A binder for this site has to hold on to exposed β-strands and the loops beside them. The strands offer backbone groups for hydrogen bonding, while the side chains mix nonpolar surface with charge, so the chemical problem is to satisfy the backbone and fit the side chains at once. The target is a molybdenum cofactor sulfurase middle domain-containing protein from Bacillaceae, possibly a single domain of it.

Target sequence: MLIGYMKKIVRHPVKSFYGESVQKSKIMEYGLYGDRSHAYLDEKRKGEFLTITQFPEMVRYKARFAGEEFMDEYPKVEIMTPEGKVADWKDEEIIKEIENKSKRKISTIEYSPSHVPLGSIAEEHI

Starting 64-residue minibinder: QELEIIFKDSPVELPPADSAKGGFIKVVKKNPSPAQIEALLRFVKKNFDLTPEQFQELKKFLNQ

Here is the predicted structure of the unmutated complex.
Amino acid sequence: MLIGYMKKIVRHPVKSFYGESVQKSKIMEYGLYGDRSHAYLDEKRKGEFLTITQFPEMVRYKARFAGEEFMDEYPKVEIMTPEGKVADWKDEEIIKEIENKSKRKISTIEYSPSHVPLGSIAEEHI
Amino acid sequence: QELEIIFKDSPVELPPADSAKGGFIKVVKKNPSPAQIEALLRFVKKNFDLTPEQFQELKKFLNQ
Repeated sequence: MLIGYMKKIVRHPVKSFYGESVQKSKIMEYGLYGDRSHAYLDEKRKGEFLTITQFPEMVRYKARFAGEEFMDEYPKVEIMTPEGKVADWKDEEIIKEIENKSKRKISTIEYSPSHVPLGSIAEEHI
Repeated sequence: QELEIIFKDSPVELPPADSAKGGFIKVVKKNPSPAQIEALLRFVKKNFDLTPEQFQELKKFLNQ
């Protein structure tokens, strides 16, 4: 069934990073496949996401799924830094860069393909 | 139980009025769960300007 006008399908593999345009997406019970399924956490605010409130430059980091999309596991999450460096989203140098720029200690969280909590996908938390 | 959206370029004959880079979403289903249907309806309501009639047509399609 064809519906409505849209410029592109956009999802955000990493919460608060710039998203990726895709030609198709599975619709999971939470929304688009893997939308905001990965996030950095601010350790000073344990249980809270690192967002553009703490680190405004997050909007200049780009994230994509790099590989085949399965229902039981995510493909590799690849990021590009504002400077054009390409790495895995958990790469040690990327983590150090984010910590140095944000002045925060961070950790990572990854949800399953079958479930991403509403708190992760909420719009007020880019 | 699968539900998928696929971006399609503008229809062959009639592009949108603002005719920049854009298109339509094709919805493909295979026995979608109630929760998948709700997730798609929330996505469509948030990201598209459907008329009430178009939205009801989509709901009927998803529940067939």

All structures and outcomes here are computed, and none has been confirmed by experiment.

The binder's first strand pairs with the target's backbone at Gln23, Ser25 and Ile27, and its second at Met1, Ile3 and Met6. Two helices lie against neighboring side chains. Every mutation is in the binder, and each trial is compared with the working design, the best so far.

## Trial 1: Positions 7 and 57

Phe7Asn + Glu57Met is predicted to be strongly deleterious. In the first strand, Asn7 keeps the backbone bond to target Gln23 but loses the ring's contacts with target Lys7, Lys8 and Ile9. In the second helix, Met57 only grazes target Met1, which the glutamate lay against. Lost nonpolar coverage is a likely cause, though the mutations are not separated.

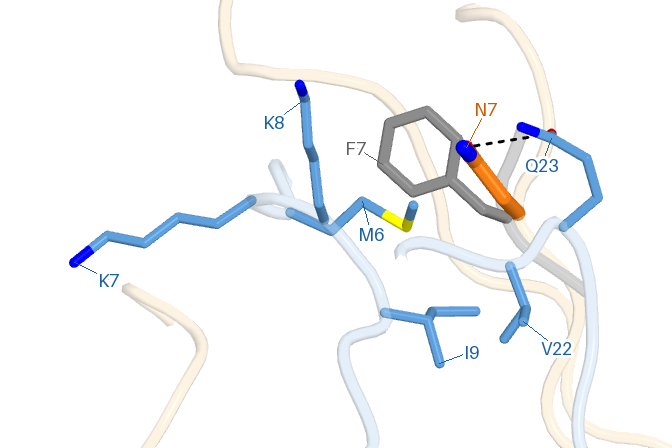
Phe7Asn near target Lys7, Lys8, Ile9 and Gln23, with the old side chain gray, the new one orange and target residues blue. Each close-up shows one of several predicted models, with close polar atoms joined by dashes; the text follows the consensus of the predictions, so the two can differ.

## Trial 2: Position 6

Ile6Thr is predicted to be very harmful. Isoleucine in the first strand rests against target Lys24, and with threonine the complex cannot be modelled reliably. The smaller, polar residue may cover the lysine's hydrocarbon stem poorly.

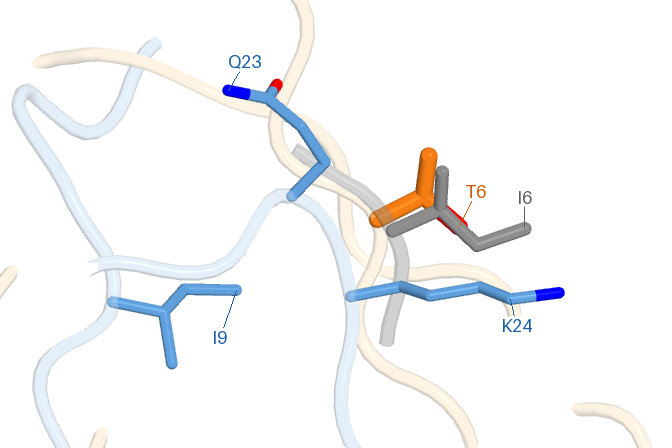
Ile6Thr with target Ile9, Gln23 and Lys24.

## Trial 3: Positions 2 and 50

For Glu2Lys + Leu50Ile, the predicted effect is highly deleterious, and the binder's placement becomes uncertain. Glu2, in the first strand, has no consistent target partner, and loop residue Leu50 only brushes target Gly4, so the contacts do not explain the result.

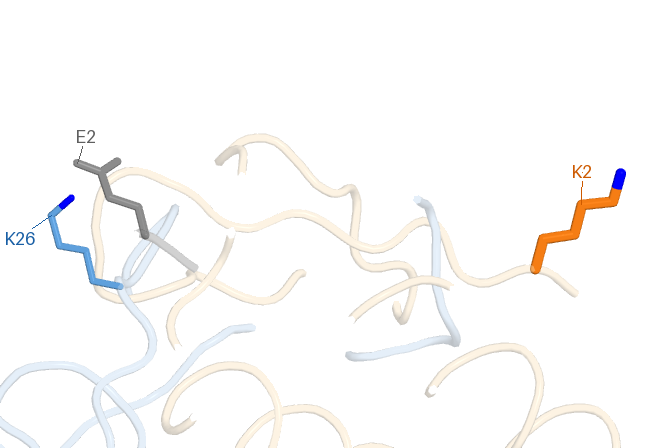
Glu2Lys near target Lys26, with the variant laid onto the earlier pose.

## Trial 4: Position 61

Phe61Trp is predicted to be beneficial and enters the working design. Both rings meet target Met1 from the second helix, and the broader indole may cover that flexible, nonpolar side chain better. The gain comes despite binder Phe24 losing contact with target Gly4.

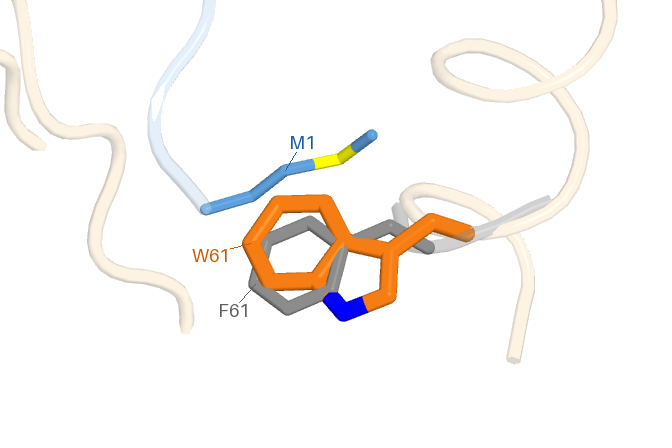
Phe61Trp beside target Met1.

## Trial 5: Position 25

Ile25Val is predicted to be helpful and is carried forward. This second-strand residue keeps its backbone bonds to target Ile3 and Gly4 and its packing with Ile3 and Met6, but no longer reaches Ile9. Binder Lys21 gains a backbone hydrogen bond to target Tyr5, and binder Phe24 returns to target Gly4. Removing one carbon may let the strands settle together.

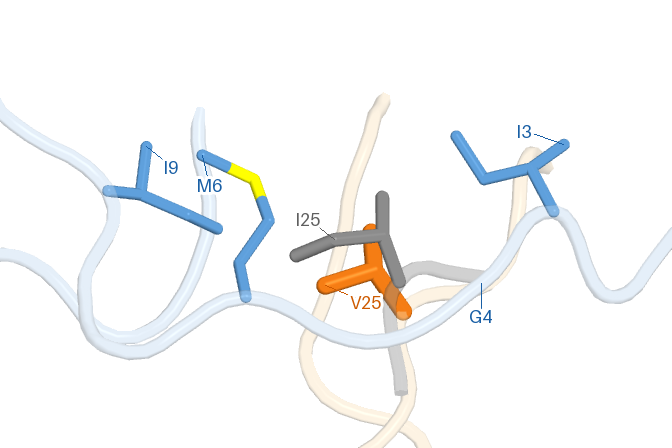
Ile25Val among target Ile3, Gly4, Met6 and Ile9.

## Trial 6: Position 4

Glu4Phe is predicted to be neutral and is not kept. From the first strand, the ring reaches target Lys26 as well as Lys24, and binder Val44 gains target Ile3. However, binder Ile5 loses target Leu32 and binder Val25 loses its packing with target Ile3, so the changes may cancel.

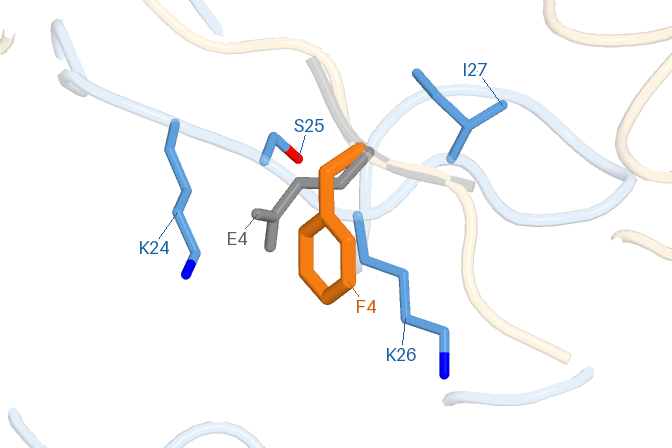
Glu4Phe near target Lys24 and Lys26.

## Trial 7: Positions 20 and 36

Ala20Arg + Gln36Arg is predicted to be severely harmful. Loop residue 20, formerly just skimming target Lys7, now meets target Met6 and bonds to the backbone of Val22 and Gln23. Arg36, in the first helix, keeps the bond to target Ile27 and adds Met28 and Glu29. But the binder moves, separating its Leu3 from target Ile27 and its Ile5 from target Ile9. The new contacts apparently cannot repay the disturbed strand pairing.

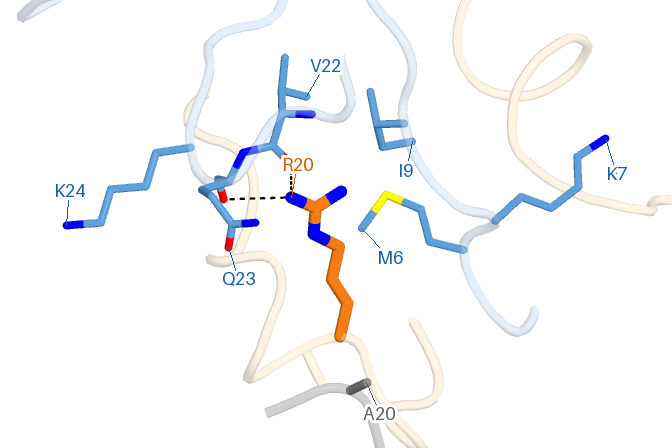
Ala20Arg near target Met6, Val22 and Gln23, with the old binder laid onto the new pose.

## Trial 8: Position 40

The prediction for Leu40Gln is strongly deleterious, with no dependable arrangement of the complex. Leucine in the first helix lies against target Ile27, a hydrocarbon surface that probably leaves a polar amide without hydrogen-bond partners.

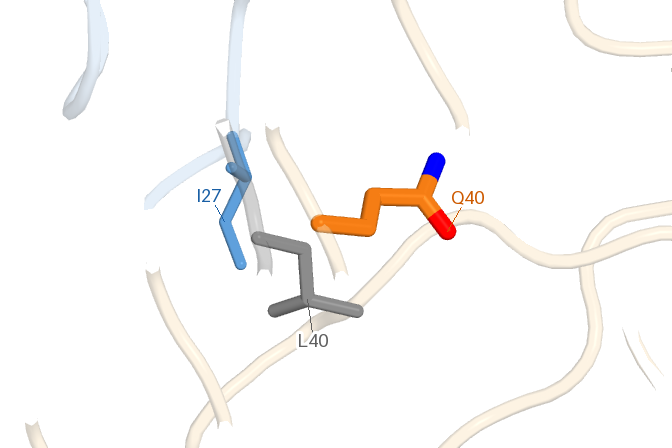
Leu40Gln beside target Ile27.

## Trial 9: Positions 11 and 48

Pro11Ala + Phe48Met is predicted to be beneficial, and both loop mutations join the working design. Position 11 has no lasting target contact before or after. Met48 retains target Ile3, Gly4 and Met6 but releases Tyr5. Binder Ser33 and Gln36 gain contacts with target Glu29, while binder Ile5 and Asn47 lose target Leu32 and Met6, respectively. Flexible methionine may fit better, but neither mutation can be credited alone.

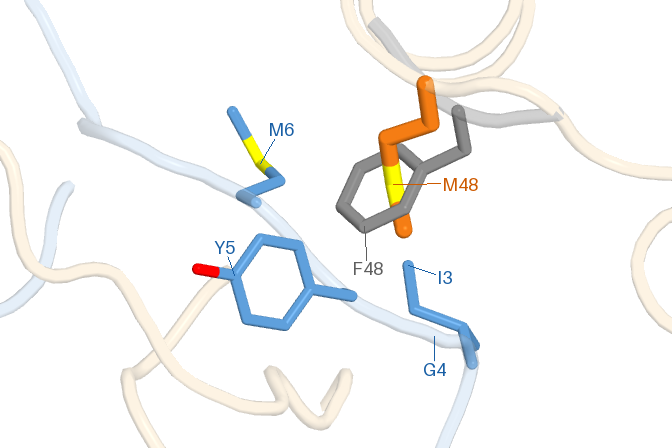
Phe48Met with target Ile3, Gly4, Tyr5 and Met6.

## Trial 10: Positions 21 and 40

Lys21Gly + Leu40Met is predicted to be harmless but brings no gain, and is set aside. Loop position 21 remains marginal to the interface, and Met40 preserves the contact with target Ile27. Together with the glutamine result, this suggests that position 40 needs nonpolar character more than leucine's exact shape.

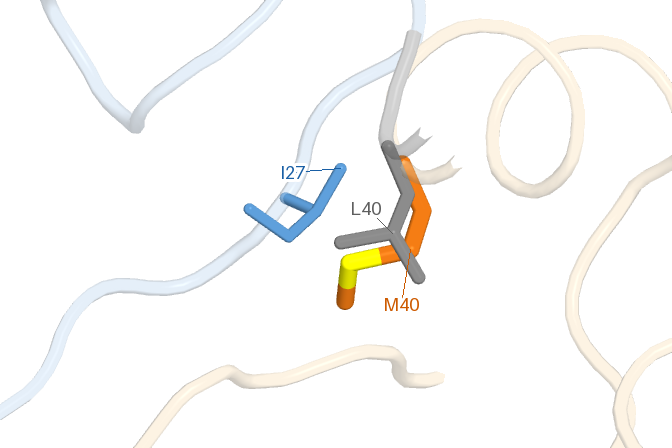
Leu40Met beside target Ile27.

## Trial 11: Position 43

Phe43Pro is predicted to be very harmful, leaving the binding mode unresolved. The ring spans target Met6 and Leu32 from the first helix. Proline removes that bulk and, lacking a backbone NH, may also disrupt the helix.

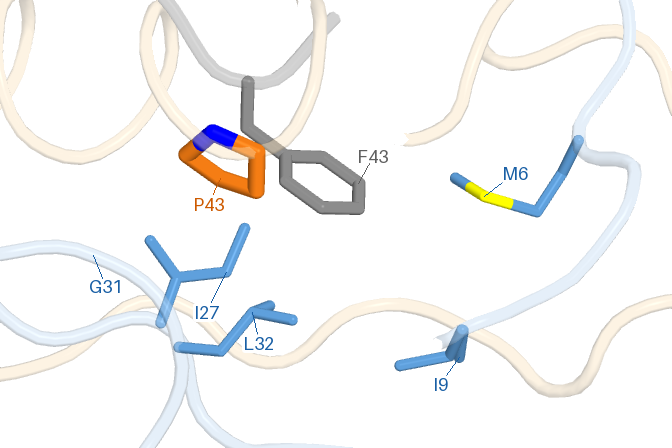
Phe43Pro near target Met6 and Leu32.

## Trial 12: Positions 4 and 46

Glu4Tyr + Lys46Glu is predicted to be neutral, so the working design stands. Like phenylalanine, Tyr4 extends from target Lys24 to Lys26, with which binder Glu2 now forms a salt bridge. In the first helix, Glu46 gives up the lysine's faint contact with target Glu123. Neither position appears decisive.

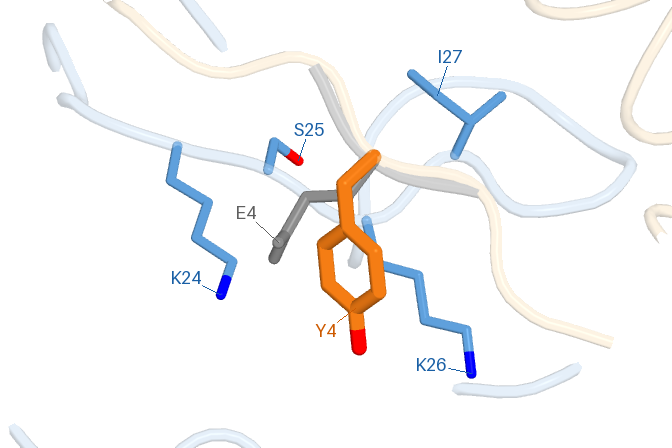
Glu4Tyr near target Lys24 and Lys26.

## Trial 13: Position 23

Gly23Val is predicted to be harmful. The second strand keeps its backbone bond to target Met6, and binder Lys21 gains packing with target Tyr5, so the contacts do not account for the loss. A branched side chain may strain a position suited to glycine.

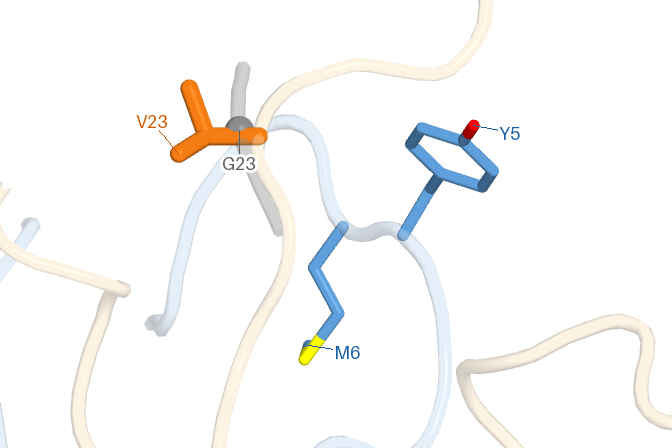
Gly23Val beside target Tyr5 and Met6.

## Trial 14: Positions 15 and 22

A large deleterious effect is predicted for Pro15Ala + Gly22Ala. Position 15 stays clear of the target, while the light contacts of position 22 with target Tyr5, Met6 and Lys7 shrink to Tyr5. Binder Lys8 loses target Leu2, and binder Ser33 and Gln36 lose contacts with target Glu29. Both mutations change backbone freedom in a loop, which may explain these distant losses.

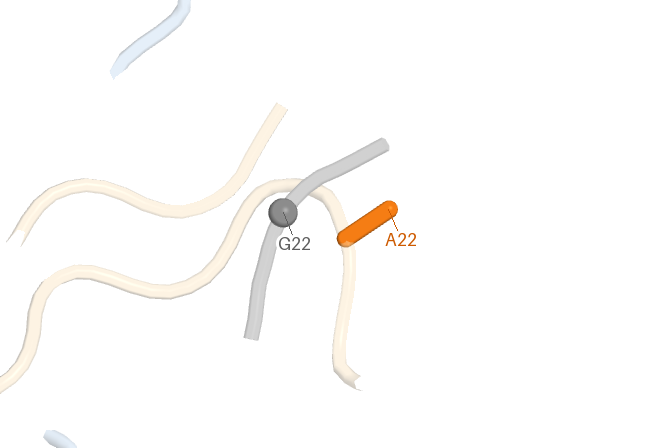
Gly22Ala, with the old binder laid onto the new pose and no target residue close enough to draw.

## Trial 15: Position 58

Leu58Tyr is predicted to be highly harmful. Either residue reaches target Ile3 from the second helix, but with tyrosine, binder Lys8, Phe24 and Gln36 lose target Leu2, Gly4 and Glu29, respectively. The larger, hydroxyl-bearing ring may crowd this nonpolar spot and loosen the surrounding fit.

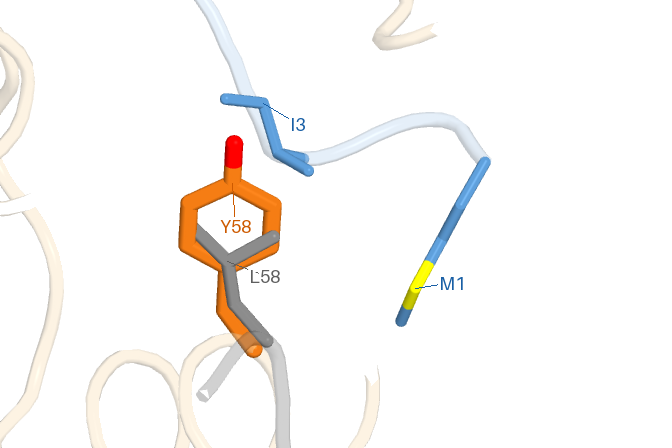
Leu58Tyr near target Met1 and Ile3.

## Trial 16: Positions 8 and 26

Lys8His + Lys26Leu is predicted to be strongly deleterious. Loop residue 8 leaves target Leu2. Second-strand residue 26, previously at the fringe of target Met1, Leu2 and Ile3, now meets Ile9, Ser25 and Ile27 as the binder repositions. Binder Gly23 loses its backbone bond to target Met6, and binder Phe7 loses target Lys8 and Ile9. The exposed leucine may favor a competing, poorer arrangement, though its effect is not isolated.

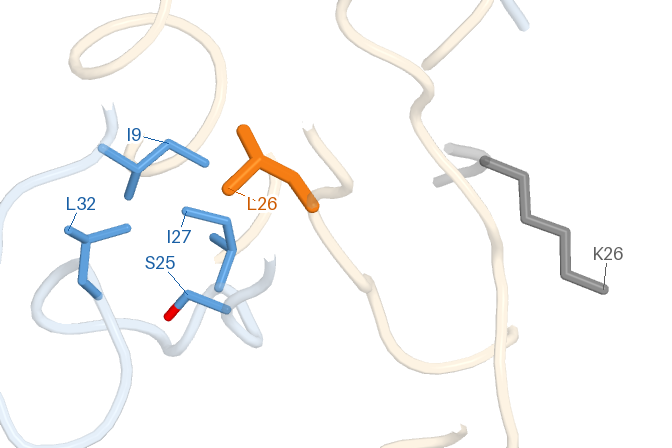
Lys26Leu near target Ile9, Ser25 and Ile27, with the old binder laid onto the new pose.

## Trial 17: Position 46

Lys46Arg is predicted to be neutral and is not adopted. Arginine turns a glancing contact with target Glu123 into a salt bridge, but such peripheral ion pairs compete with water and may contribute little.

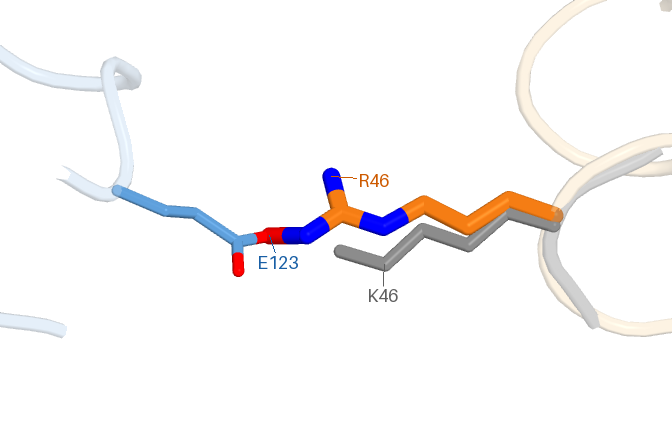
Lys46Arg beside target Glu123.

## What the predictions favor

The best design carries Pro11Ala + Ile25Val + Phe48Met + Phe61Trp. It is predicted to be far better than the starting design, with a confidently modelled interface.

Final sequence: QELEIIFKDSAVELPPADSAKGGFVKVVKKNPSPAQIEALLRFVKKNMDLTPEQFQELKKWLNQ

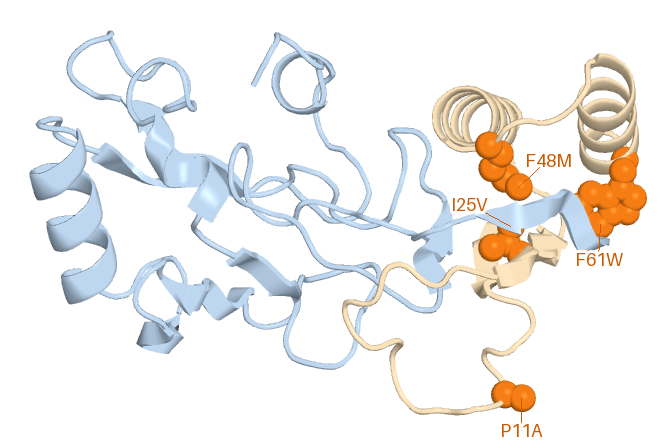
The final complex, with the target pale blue, the binder pale orange and side chains that differ from the start as orange spheres.

The predictions favor backbone pairing with both target segments, through binder positions 3, 5 and 7 and positions 23, 25 and 27, supported by well-fitted nonpolar side chains. Target Ile3 and Met6 are served by the binder's compact Val25 and flexible Met48, with Leu58 against the former and Phe43 against the latter. Target Ile27 suits leucine or methionine at binder position 40, and target Met1 suits tryptophan at 61. Binder Ile6 and probably Phe7 are worth preserving against target Lys24 and Ile9, respectively.

Binder positions 4 and 46 appear permissive, with no predicted reward for extra contacts. The changes to avoid are polar replacements at 6 and 40, proline at 43, added bulk at 23 or 58, and combinations that reshape the loop or trade strand pairing for new side-chain contacts.